Target, a bacterial Fido domain-containing protein: MKRTQNNSFDSQQVLSVIEQYSTALDLLDAYDHQTMKRPKGNEAAYVLTYEECMHVIACMRFGKESDLFGKEKDDSFKGSIGNIYQSFAGMEVYPTLEEKAAHLLYFVTKNHSFFDGNKRIAAAMFLYFLDKNGALFANGQKTIDDHTLVALTIMIAESRPDEMEMMITVVMNCMK

Starting antibody Fv: VH: QVQLQESGPGLVKPSETLSLTCTVSGFSVFMHLLHWVRQAPGKGLEWLGVILPYSKTNYNTPFTSRLTISVDTSKNQFSLKLSSVTAADTAVYYCARLDLAALAHWGQGTLVTVSS VL: EIVLTQSPDFQSVTPKEKVTITCRASQSVKSYLHWYQQKPDQSPKLLIKHATELNSGIPSRFSGSGSGTDFTLTINSLEAEDAATYYCQQSYSKTVTFGQGTKLEIK

Predicted complex (target, then binder):
């Protein structure tokens, strides 16, 4: 007898990540008590361009389950890439690698810039950004494991717009 | 495509609060720096302030006690309130969006007259 | 507060002439200086960003130069539709400021 298997990153994968990720649950408890803080971050030297990100999307090996995978609805993806480098008063709005990465994941997930593949693309852009900055691993460990990234991406997708600050804070606290 | 549109009362009495809303389309307010700029009749451009992500604000010094800029992410709007207005606050009010470091996108502007 | 002083305040110019407008900052703004065009009853339009970068869709007769405190907007071969008021604006400080404006009229 065959159960319905997940069609991507469904509830079975999410439950497995939750069980393996008790530190994230403790951080969510801190969220509820208004005590969660952003960790101090590292410098990001590599600047992503929209063009290179579109090349990565075109080359993604996950398979395009439809001919709409990675087809843009509008210009919001370009905005998502560019806005992690926003500055004001001569200073970056998102000064650290971790802030840039977390906002990239959030922006691409929430803008829903593509007809298909939005969550998978958001996770891929997050990992690509970390890789180009030499930050996929920290001290011999993955900066974020695959199941945690899936859970965070789903959490962001289900969040309300007024929860953005906490979503960013949770993502940053799950990195290392 | 990016569009911004100011709306609100065109006439406000002295000592009351001027209240304007900028309705946007083609982008989401939560990830952009959003500015208010005004222009008194026959005068130059005057920057009022900016709202950054997480509702952080920077206001031009003369306005720090009277100005409130806020965002409503659920309505995809941001707003201006200027309290204790006088005739000197009569101006065309513009909302604008930053594109990296320059104000690339502007609303059409709305004239607000402060008169008894 | 960083004061931007434009020169001249007003200029009457003949079509096809080269026009130069200057902007001087009271302290260095590095390259965080931008130029805008405003026609009567219209919103400002971004021309030049970061002192020298032509904004998308702006005719190549417009150019910008300078850094630090002294900046120049140049219009090569002025056209009739370039009659407008021009503003410089700095984004180096937490308090954004504009120059007082330079009005160009044709003829």
């Amino acid at each position: 007898m065959k159960r319905t298997q997940n069609n991507s990153f469904d509830s079975q994968q999410v439950l497995s990540v939750i069980e393996q990720y008790s530190t994230a649950l403790d951080l969510l408890d801190a969220y509820d008590h208004q005590t969660m803080k952003r960790p101090k971050g590292n410098e990001a030297a590599y600047v992503l361009t929209y063009e290179e990100c579109m090349h990565v999307i075109a080359c993604m090996r996950f398979g395009k389950e439809s001919d709409l995978f990675g087809k843009e609805k509008d210009d919001s993806f370009k905005g998502s890439i560019g806005n992690i480098y926003q500055s004001f008063a001569g200073m970056e709005v998102y000064p650290t690698l971790e802030e840039k990465a977390a906002h990239l994941l959030y922006f691409v997930t929430k803008n829903h810039s593509f007809f298909d593949g939005n969550k998978r693309i958001a996770a891929a852009m997050f990992l690509y950004f970390l890789d180009k900055n030499g930050a996929l691993f920290a001290n011999g460990q993955k900066t974020i494991d695959d199941h945690t990234l899936v859970a965070l991406t789903i959490m962001i997708a289900e969040s309300r717009p007024d929860e953005m600050e906490m979503m960013i804070t949770v993502v940053m606290n799950c990195m290392k | 495509q990016v569009q911004l549109q100011e709306s609100g009362p065109g006439l406000v009495k002295p000592s009351e609060t001027l209240s304007l809303t900028c309705t946007v389309s083609g982008f989401s307010v939560f990830m952009h720096l959003l500015h208010w700029v005004r222009q008194a009749p026959g005068k130059g451009l005057e920057w009022l302030g900016v709202i950054l992500p997480y509702s952080k604000t920077n206001y031009n010094t003369p306005f720090t006690s009277r100005l409130t800029i806020s965002v409503d992410t659920s309505k995809n709007q941001f707003s201006l309130k200027l309290s204790s207005v006088t005739a000197a606050d009569t101006a065309v009010y513009y909302c604008a969006r930053l594109d990296l470091a320059a104000l690339a996108h502007w609303g059409q502007g709305t004239l607000v007259t402060v008169s008894s | 507060e960083i004061v931007l002083t434009q020169s001249p305040d007003f200029q009457s110019v003949t079509p096809k002439e080269k026009v130069t407008i200057t902007c001087r900052a009271s302290q260095s703004v590095k390259s965080y200086l931008h130029w805008y065009q405003q026609k009567p009853d219209q919103s400002p339009k971004l021309l030049i960003k970061h002192a020298t970068e032509l904004n998308s869709g702006i005719p190549s007769r417009f150019s910008g130069s300078g850094s630090g405190t002294d900046f120049t907007l140049t219009i090569n071969s002025l056209e009739a539709e370039d009659a407008a008021t021009y503003y410089c604006q700095q984004s180096y400080s937490k308090t954004v400021t504009f120059g007082q404006g330079t009005k160009l009229e044709i003829k």

The site has two neighbouring parts. One is a target loop running from Gln86 to Tyr94, whose Phe88 is surrounded by several antibody side chains. The other is a helical surface that includes Asn83, His103, Tyr106, Phe107, Lys110, Asn111, Pro161, Met164 and Glu165, with the loop residue Arg38 alongside. Antibody residues always carry VH or VL below, and residues without a chain label belong to the target. Numbering is sequential along each chain.

All the structures and outcomes here are computed predictions, and none comes from an experiment. Each candidate is made from the best design so far, the baseline, and compared with it.

The first candidate is VH Leu33Tyr in CDR-H1, where the leucine rests against Phe88 and Val93 of the target loop. It ranks far worse than the starting design, so leucine stays. The complex cannot be modelled reliably, which leaves no new contacts to interpret. One possibility is that a long, rigid phenol does not fit where the smaller leucine does.

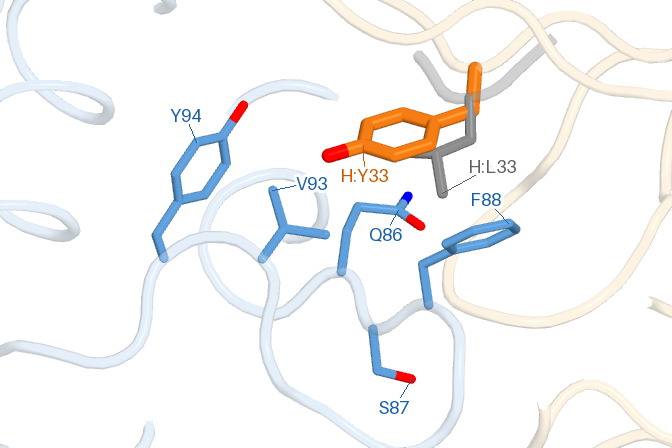
VH Leu33Tyr with the old side chain in gray, the new one in orange, and target residues including Phe88 and Val93 in blue. The close-ups each come from a single predicted structure, whose polar contacts are dashed; only those that persist from model to model count as bonds in the text.

VH Asn58Met changes a CDR-H2 residue that lies against Phe88. Predicted affinity is about the same, and the baseline stands. Methionine still meets Phe88, as VH His35 now does too. Backbone hydrogen bonds appear from VH Leu100 to Ser87 and from VL Tyr92 to Gly90, while VH Pro53 loses Val93. These additions bring no clear net benefit, so a busier interface need not be a better one.

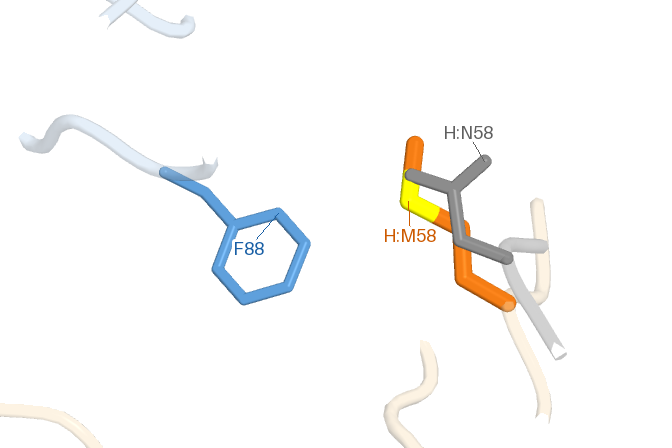
VH Asn58Met beside target Phe88.

VH Asn58Tyr replaces the same asparagine next to Phe88 with an aromatic residue. This candidate is predicted to bind better and becomes the baseline. The tyrosine contacts Phe88, and VH Pro53 again loses Val93. Since methionine offered hydrophobic surface without helping, the gain probably comes from the broad, rigid face that a ring presents to the target's phenylalanine.

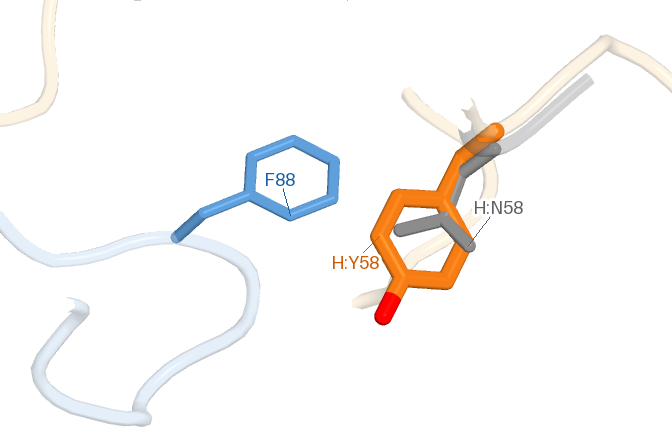
VH Asn58Tyr beside target Phe88.

VH Tyr58Val swaps that ring against Phe88 for a short, branched side chain. The modelled interaction gets weaker, and tyrosine is kept. Valine only grazes Phe88, and the return of the contact between VH Pro53 and Val93 does not make up for it. This position appears to reward reach and shape more than hydrophobicity alone.

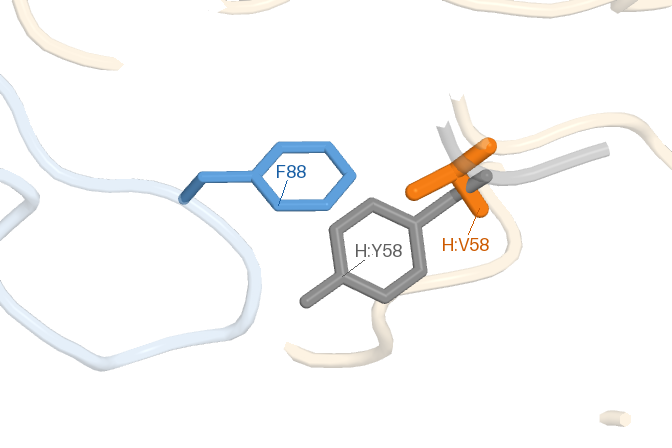
VH Tyr58Val and target Phe88.

In CDR-L3, VL Lys94Ile alters a lysine that sits against Phe88 and Ala89. The candidate ranks far worse and is set aside. No dependable binding arrangement emerges for it, so the cause is uncertain. Isoleucine removes a charge and adds a branch near the backbone, but there is no reliable structure to tie the result to either change.

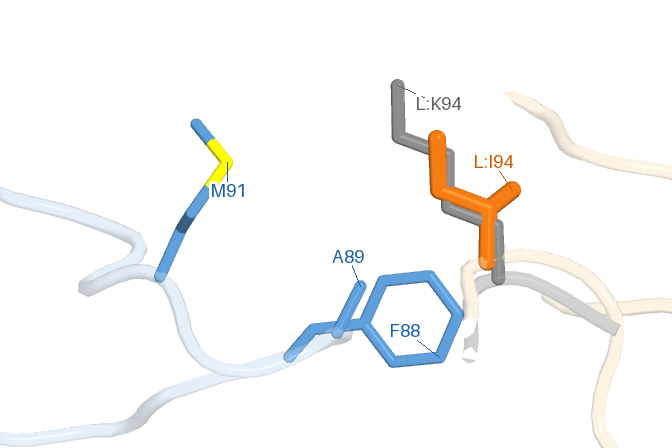
VL Lys94Ile with target Phe88, Ala89 and Met91.

VH Leu98Gln is a CDR-H3 mutation at a leucine that only brushes Ser87. Predicted affinity rises sharply, and the mutation joins VH Tyr58 in the baseline. The glutamine forms a hydrogen bond to the backbone of Ser87. That is the likely source of the gain, because an amide can satisfy an exposed main-chain group in a loop and leucine cannot.

Other contacts shift as well. VH Phe30 reaches Pro161 as VH Thr73 leaves it, VH Met31 gains Lys110 but loses its backbone hydrogen bond to Gln86, and VL Lys94 comes away from Phe88.

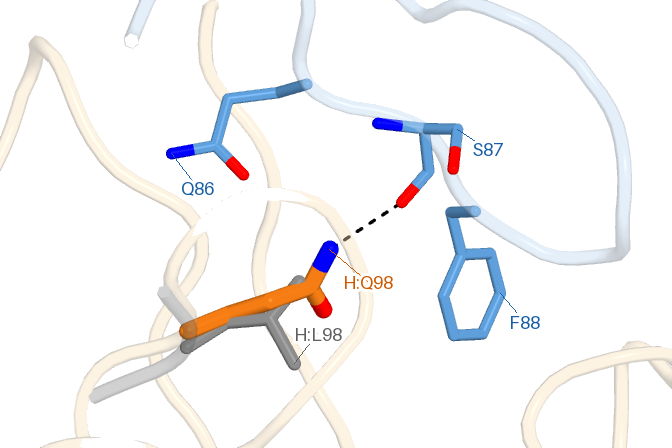
VH Leu98Gln with target Gln86, Ser87 and Phe88.

VL Tyr32Lys replaces a CDR-L1 ring that lies over Gly90. The ranking hardly moves, and tyrosine stays. The lysine finds no lasting partner on the target, and the backbone hydrogen bonds from VH Leu100 to Ser87 and from VL Ser91 to Ala89 disappear. Meanwhile VH Pro53 picks up Val93 and VL Lys94 picks up Met91. Either these changes offset one another or the contact at Gly90 contributes little.

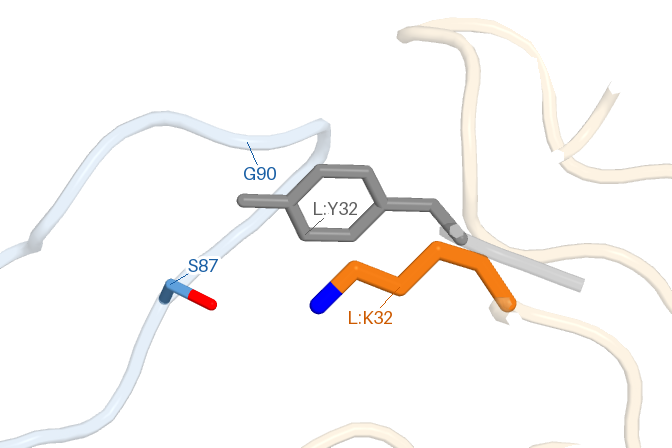
VL Tyr32Lys with target Ser87 and Gly90.

VH Gln98Asn shortens, by one methylene, the side chain that hydrogen bonds to the Ser87 backbone. It is predicted to weaken binding, so glutamine remains. Asparagine makes only glancing contact with Gln86 and Ser87. The side-chain hydrogen bond is gone, along with the backbone bond between VH Leu100 and Ser87. Taken with the leucine result, this suggests that the position needs both a polar group and enough length to deliver it.

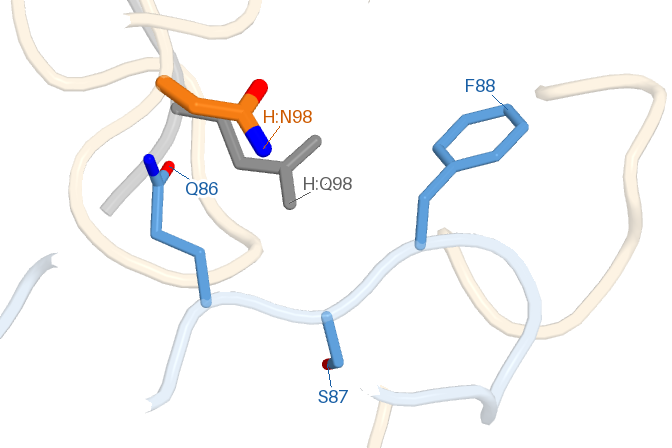
VH Gln98Asn with target Gln86, Ser87 and Phe88.

One residue along CDR-H3, VH Asp99Tyr changes an aspartate that is in marginal contact with Gln86. Predicted binding is essentially unchanged, and the mutation is not carried forward. Tyrosine reaches Lys78, and VH Leu100 now meets Gly82. These contacts may be too peripheral to repay the extra bulk with any real advantage.

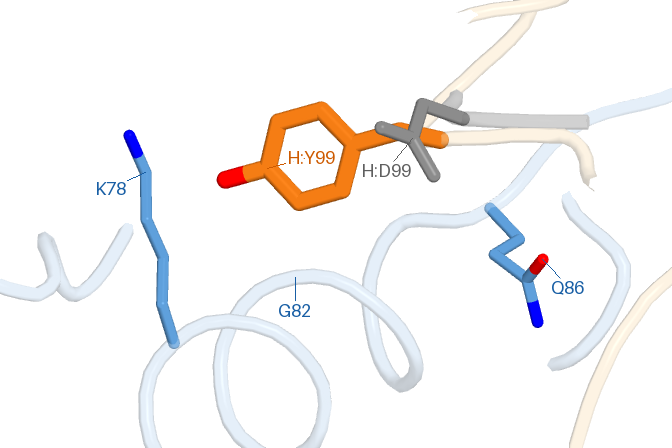
VH Asp99Tyr with target Lys78, Gly82 and Gln86.

VH Val50Phe enlarges a CDR-H2 residue that sits against Phe88. The modelled interaction gets much weaker, and valine is retained. The new ring still touches Phe88, but CDR-H1 contacts rearrange: VH Phe30 moves from Pro161 and Met164 to Phe107, Lys110 and Asn111, and VH Met31 loses Lys110. The added volume plausibly changes how the antibody seats on the helices. An aromatic residue can therefore suit one position around Phe88, as at VH 58, and be costly at another.

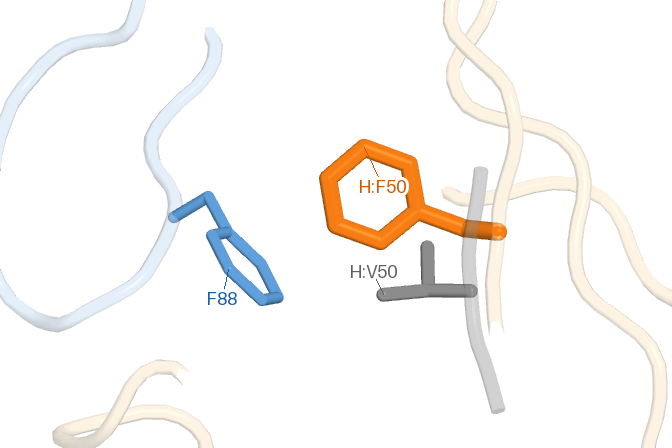
VH Val50Phe beside target Phe88.

VH Tyr54Phe removes the hydroxyl from a CDR-H2 tyrosine that hydrogen bonds to Arg38 and His103 and leans on Met164 and Glu165. Predicted affinity falls steeply, leaving the baseline as it is. Phenylalanine keeps the contacts with Met164 and Glu165, but the hydrogen bonds are lost. CDR-H1 also shifts, and a hydrogen bond gained between VH Ser28 and Asn111 does not compensate. Because the side chains differ only by the hydroxyl, its polar interactions are very likely what matters.

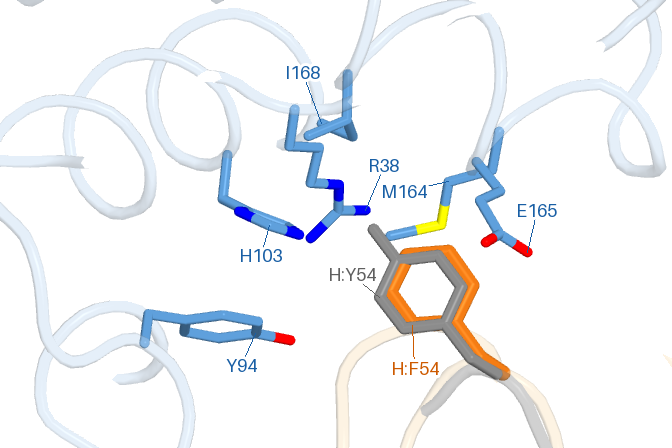
VH Tyr54Phe among target residues including Arg38, His103, Met164 and Glu165.

VH Asp99His returns to the aspartate at the edge of Gln86. This candidate ranks about level with the baseline, which keeps its aspartate. Histidine likewise just skims Gln86, and no other contacts change. With aspartate, tyrosine and histidine all faring alike, the target seems fairly indifferent to this side chain.

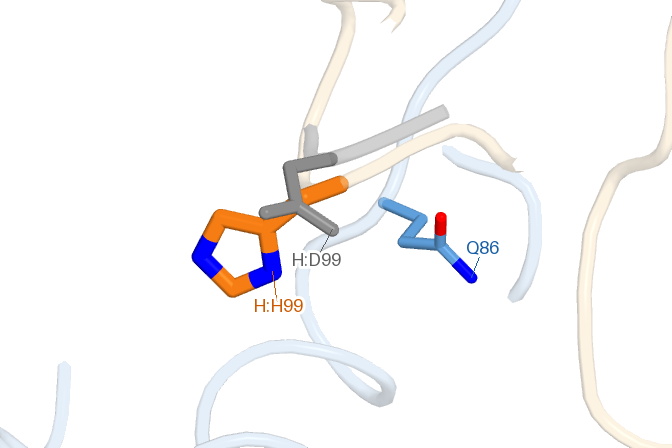
VH Asp99His near target Gln86.

VH Met31Leu changes a CDR-H1 methionine that lies across Tyr106, Phe107, Lys110 and Asn111 while its backbone hydrogen bonds to Asn83. The candidate is predicted to bind far worse, so methionine stays. Leucine preserves the backbone bond and the aromatic contacts, but it gives up Lys110 and Asn111 and touches Met164 instead. The swap looks conservative, yet the longer, unbranched methionine can probably follow this helical surface in a way that leucine cannot.

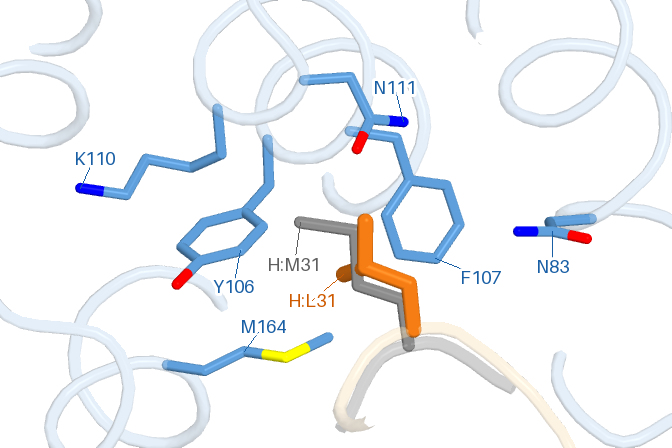
VH Met31Leu with target Asn83, Tyr106, Phe107, Lys110, Asn111 and Met164.

VL Lys94Ile comes up again, now on the baseline containing VH Gln98, where the lysine contacts only Ala89. This time predicted affinity holds roughly steady, and lysine is kept. Isoleucine touches both Phe88 and Ala89, and VH Thr73 regains Pro161. The earlier result thus reflects no general need for lysine here. VH Gln98 may steady the loop enough to make the mutation tolerable, although the unreliable earlier structure makes that a tentative reading.

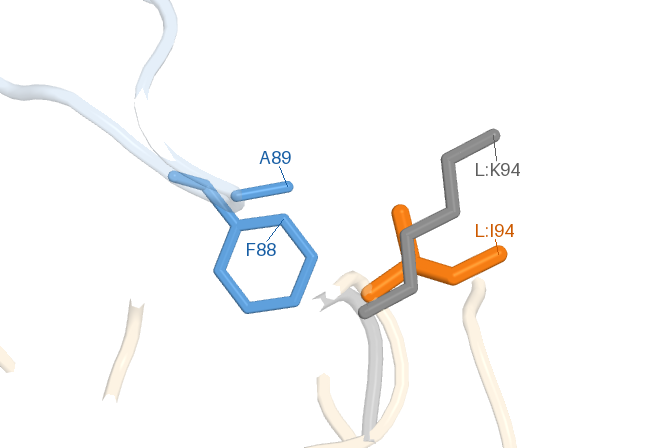
VL Lys94Ile with target Phe88 and Ala89.

VH Phe30Glu puts an acidic side chain in place of a CDR-H1 ring that contacts Tyr106, Pro161 and Met164. The mutation is predicted to strengthen binding and enters the baseline. Glutamate keeps Pro161 and Met164 but loses Tyr106. The framework residue VH Thr73 meets Pro161, and VH Leu33 loses a contact with Gln86. These changes do not readily explain the gain. Glutamate may suit a partly exposed position better than phenylalanine does, but no salt bridge is seen.

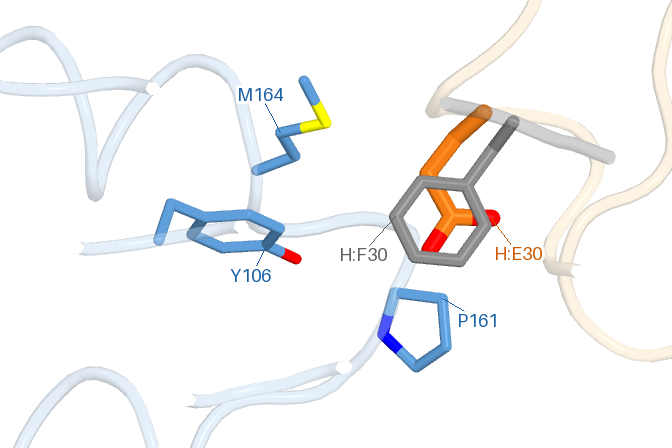
VH Phe30Glu with target Tyr106, Pro161 and Met164.

VL Val96Tyr enlarges a CDR-L3 valine that is another neighbour of Phe88. The modelled interaction is about as strong as before, and valine stays. Tyrosine maintains the contact, VH Leu52 and VL Lys94 also close in on Phe88, and VH Gln98 adds a backbone hydrogen bond to Gln86. There appears to be room for a ring on this side of Phe88, though no clear reward for it.

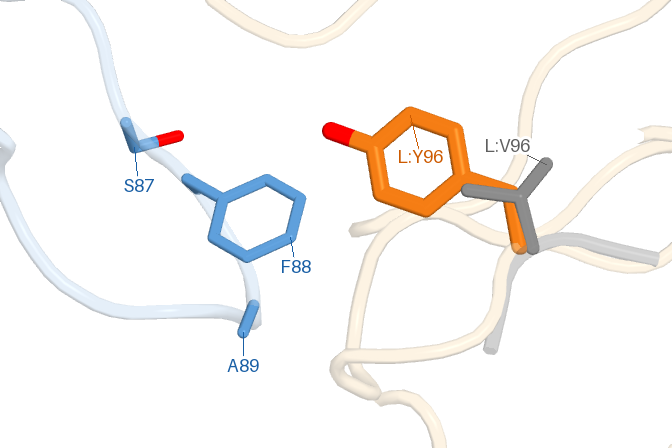
VL Val96Tyr with target Ser87, Phe88 and Ala89.

The best design overall is VH Phe30Glu/Asn58Tyr/Leu98Gln with an unchanged VL. It ranks far better than the starting antibody, and its interface is predicted with confidence.

Final sequence: VH: QVQLQESGPGLVKPSETLSLTCTVSGFSVEMHLLHWVRQAPGKGLEWLGVILPYSKTYYNTPFTSRLTISVDTSKNQFSLKLSSVTAADTAVYYCARQDLAALAHWGQGTLVTVSS VL: EIVLTQSPDFQSVTPKEKVTITCRASQSVKSYLHWYQQKPDQSPKLLIKHATELNSGIPSRFSGSGSGTDFTLTINSLEAEDAATYYCQQSYSKTVTFGQGTKLEIK

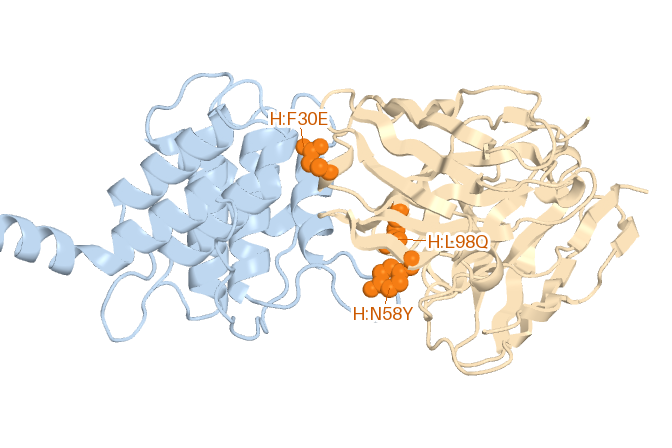
The whole final complex, with the target in pale blue, the antibody in pale orange and the side chains of VH Phe30Glu/Asn58Tyr/Leu98Gln as orange spheres.

At the target loop, the predictions favor surrounding Phe88 with side chains sized to each position: leucine at VH 33, a small valine at VH 50 and an aromatic tyrosine at VH 58. They also favor glutamine at VH 98, which is long enough to hydrogen bond to the Ser87 backbone and gives the largest single improvement. On the helical surface they favor a flexible methionine at VH 31, reaching from Tyr106 and Phe107 to Lys110 and Asn111, and a tyrosine at VH 54 whose hydroxyl engages Arg38 and His103. Glutamate is preferred to phenylalanine at VH 30, for reasons that are less clear.

The changes to avoid, by these predictions, are bulky rings at VH 33 or VH 50, shorter side chains at VH 58 or VH 98, leucine at VH 31 and loss of the VH 54 hydroxyl. VH 99, VL 32 and VL 96 tolerate the substitutions tried without benefiting from them, while tolerance at VL 94 seems to depend on the rest of the design.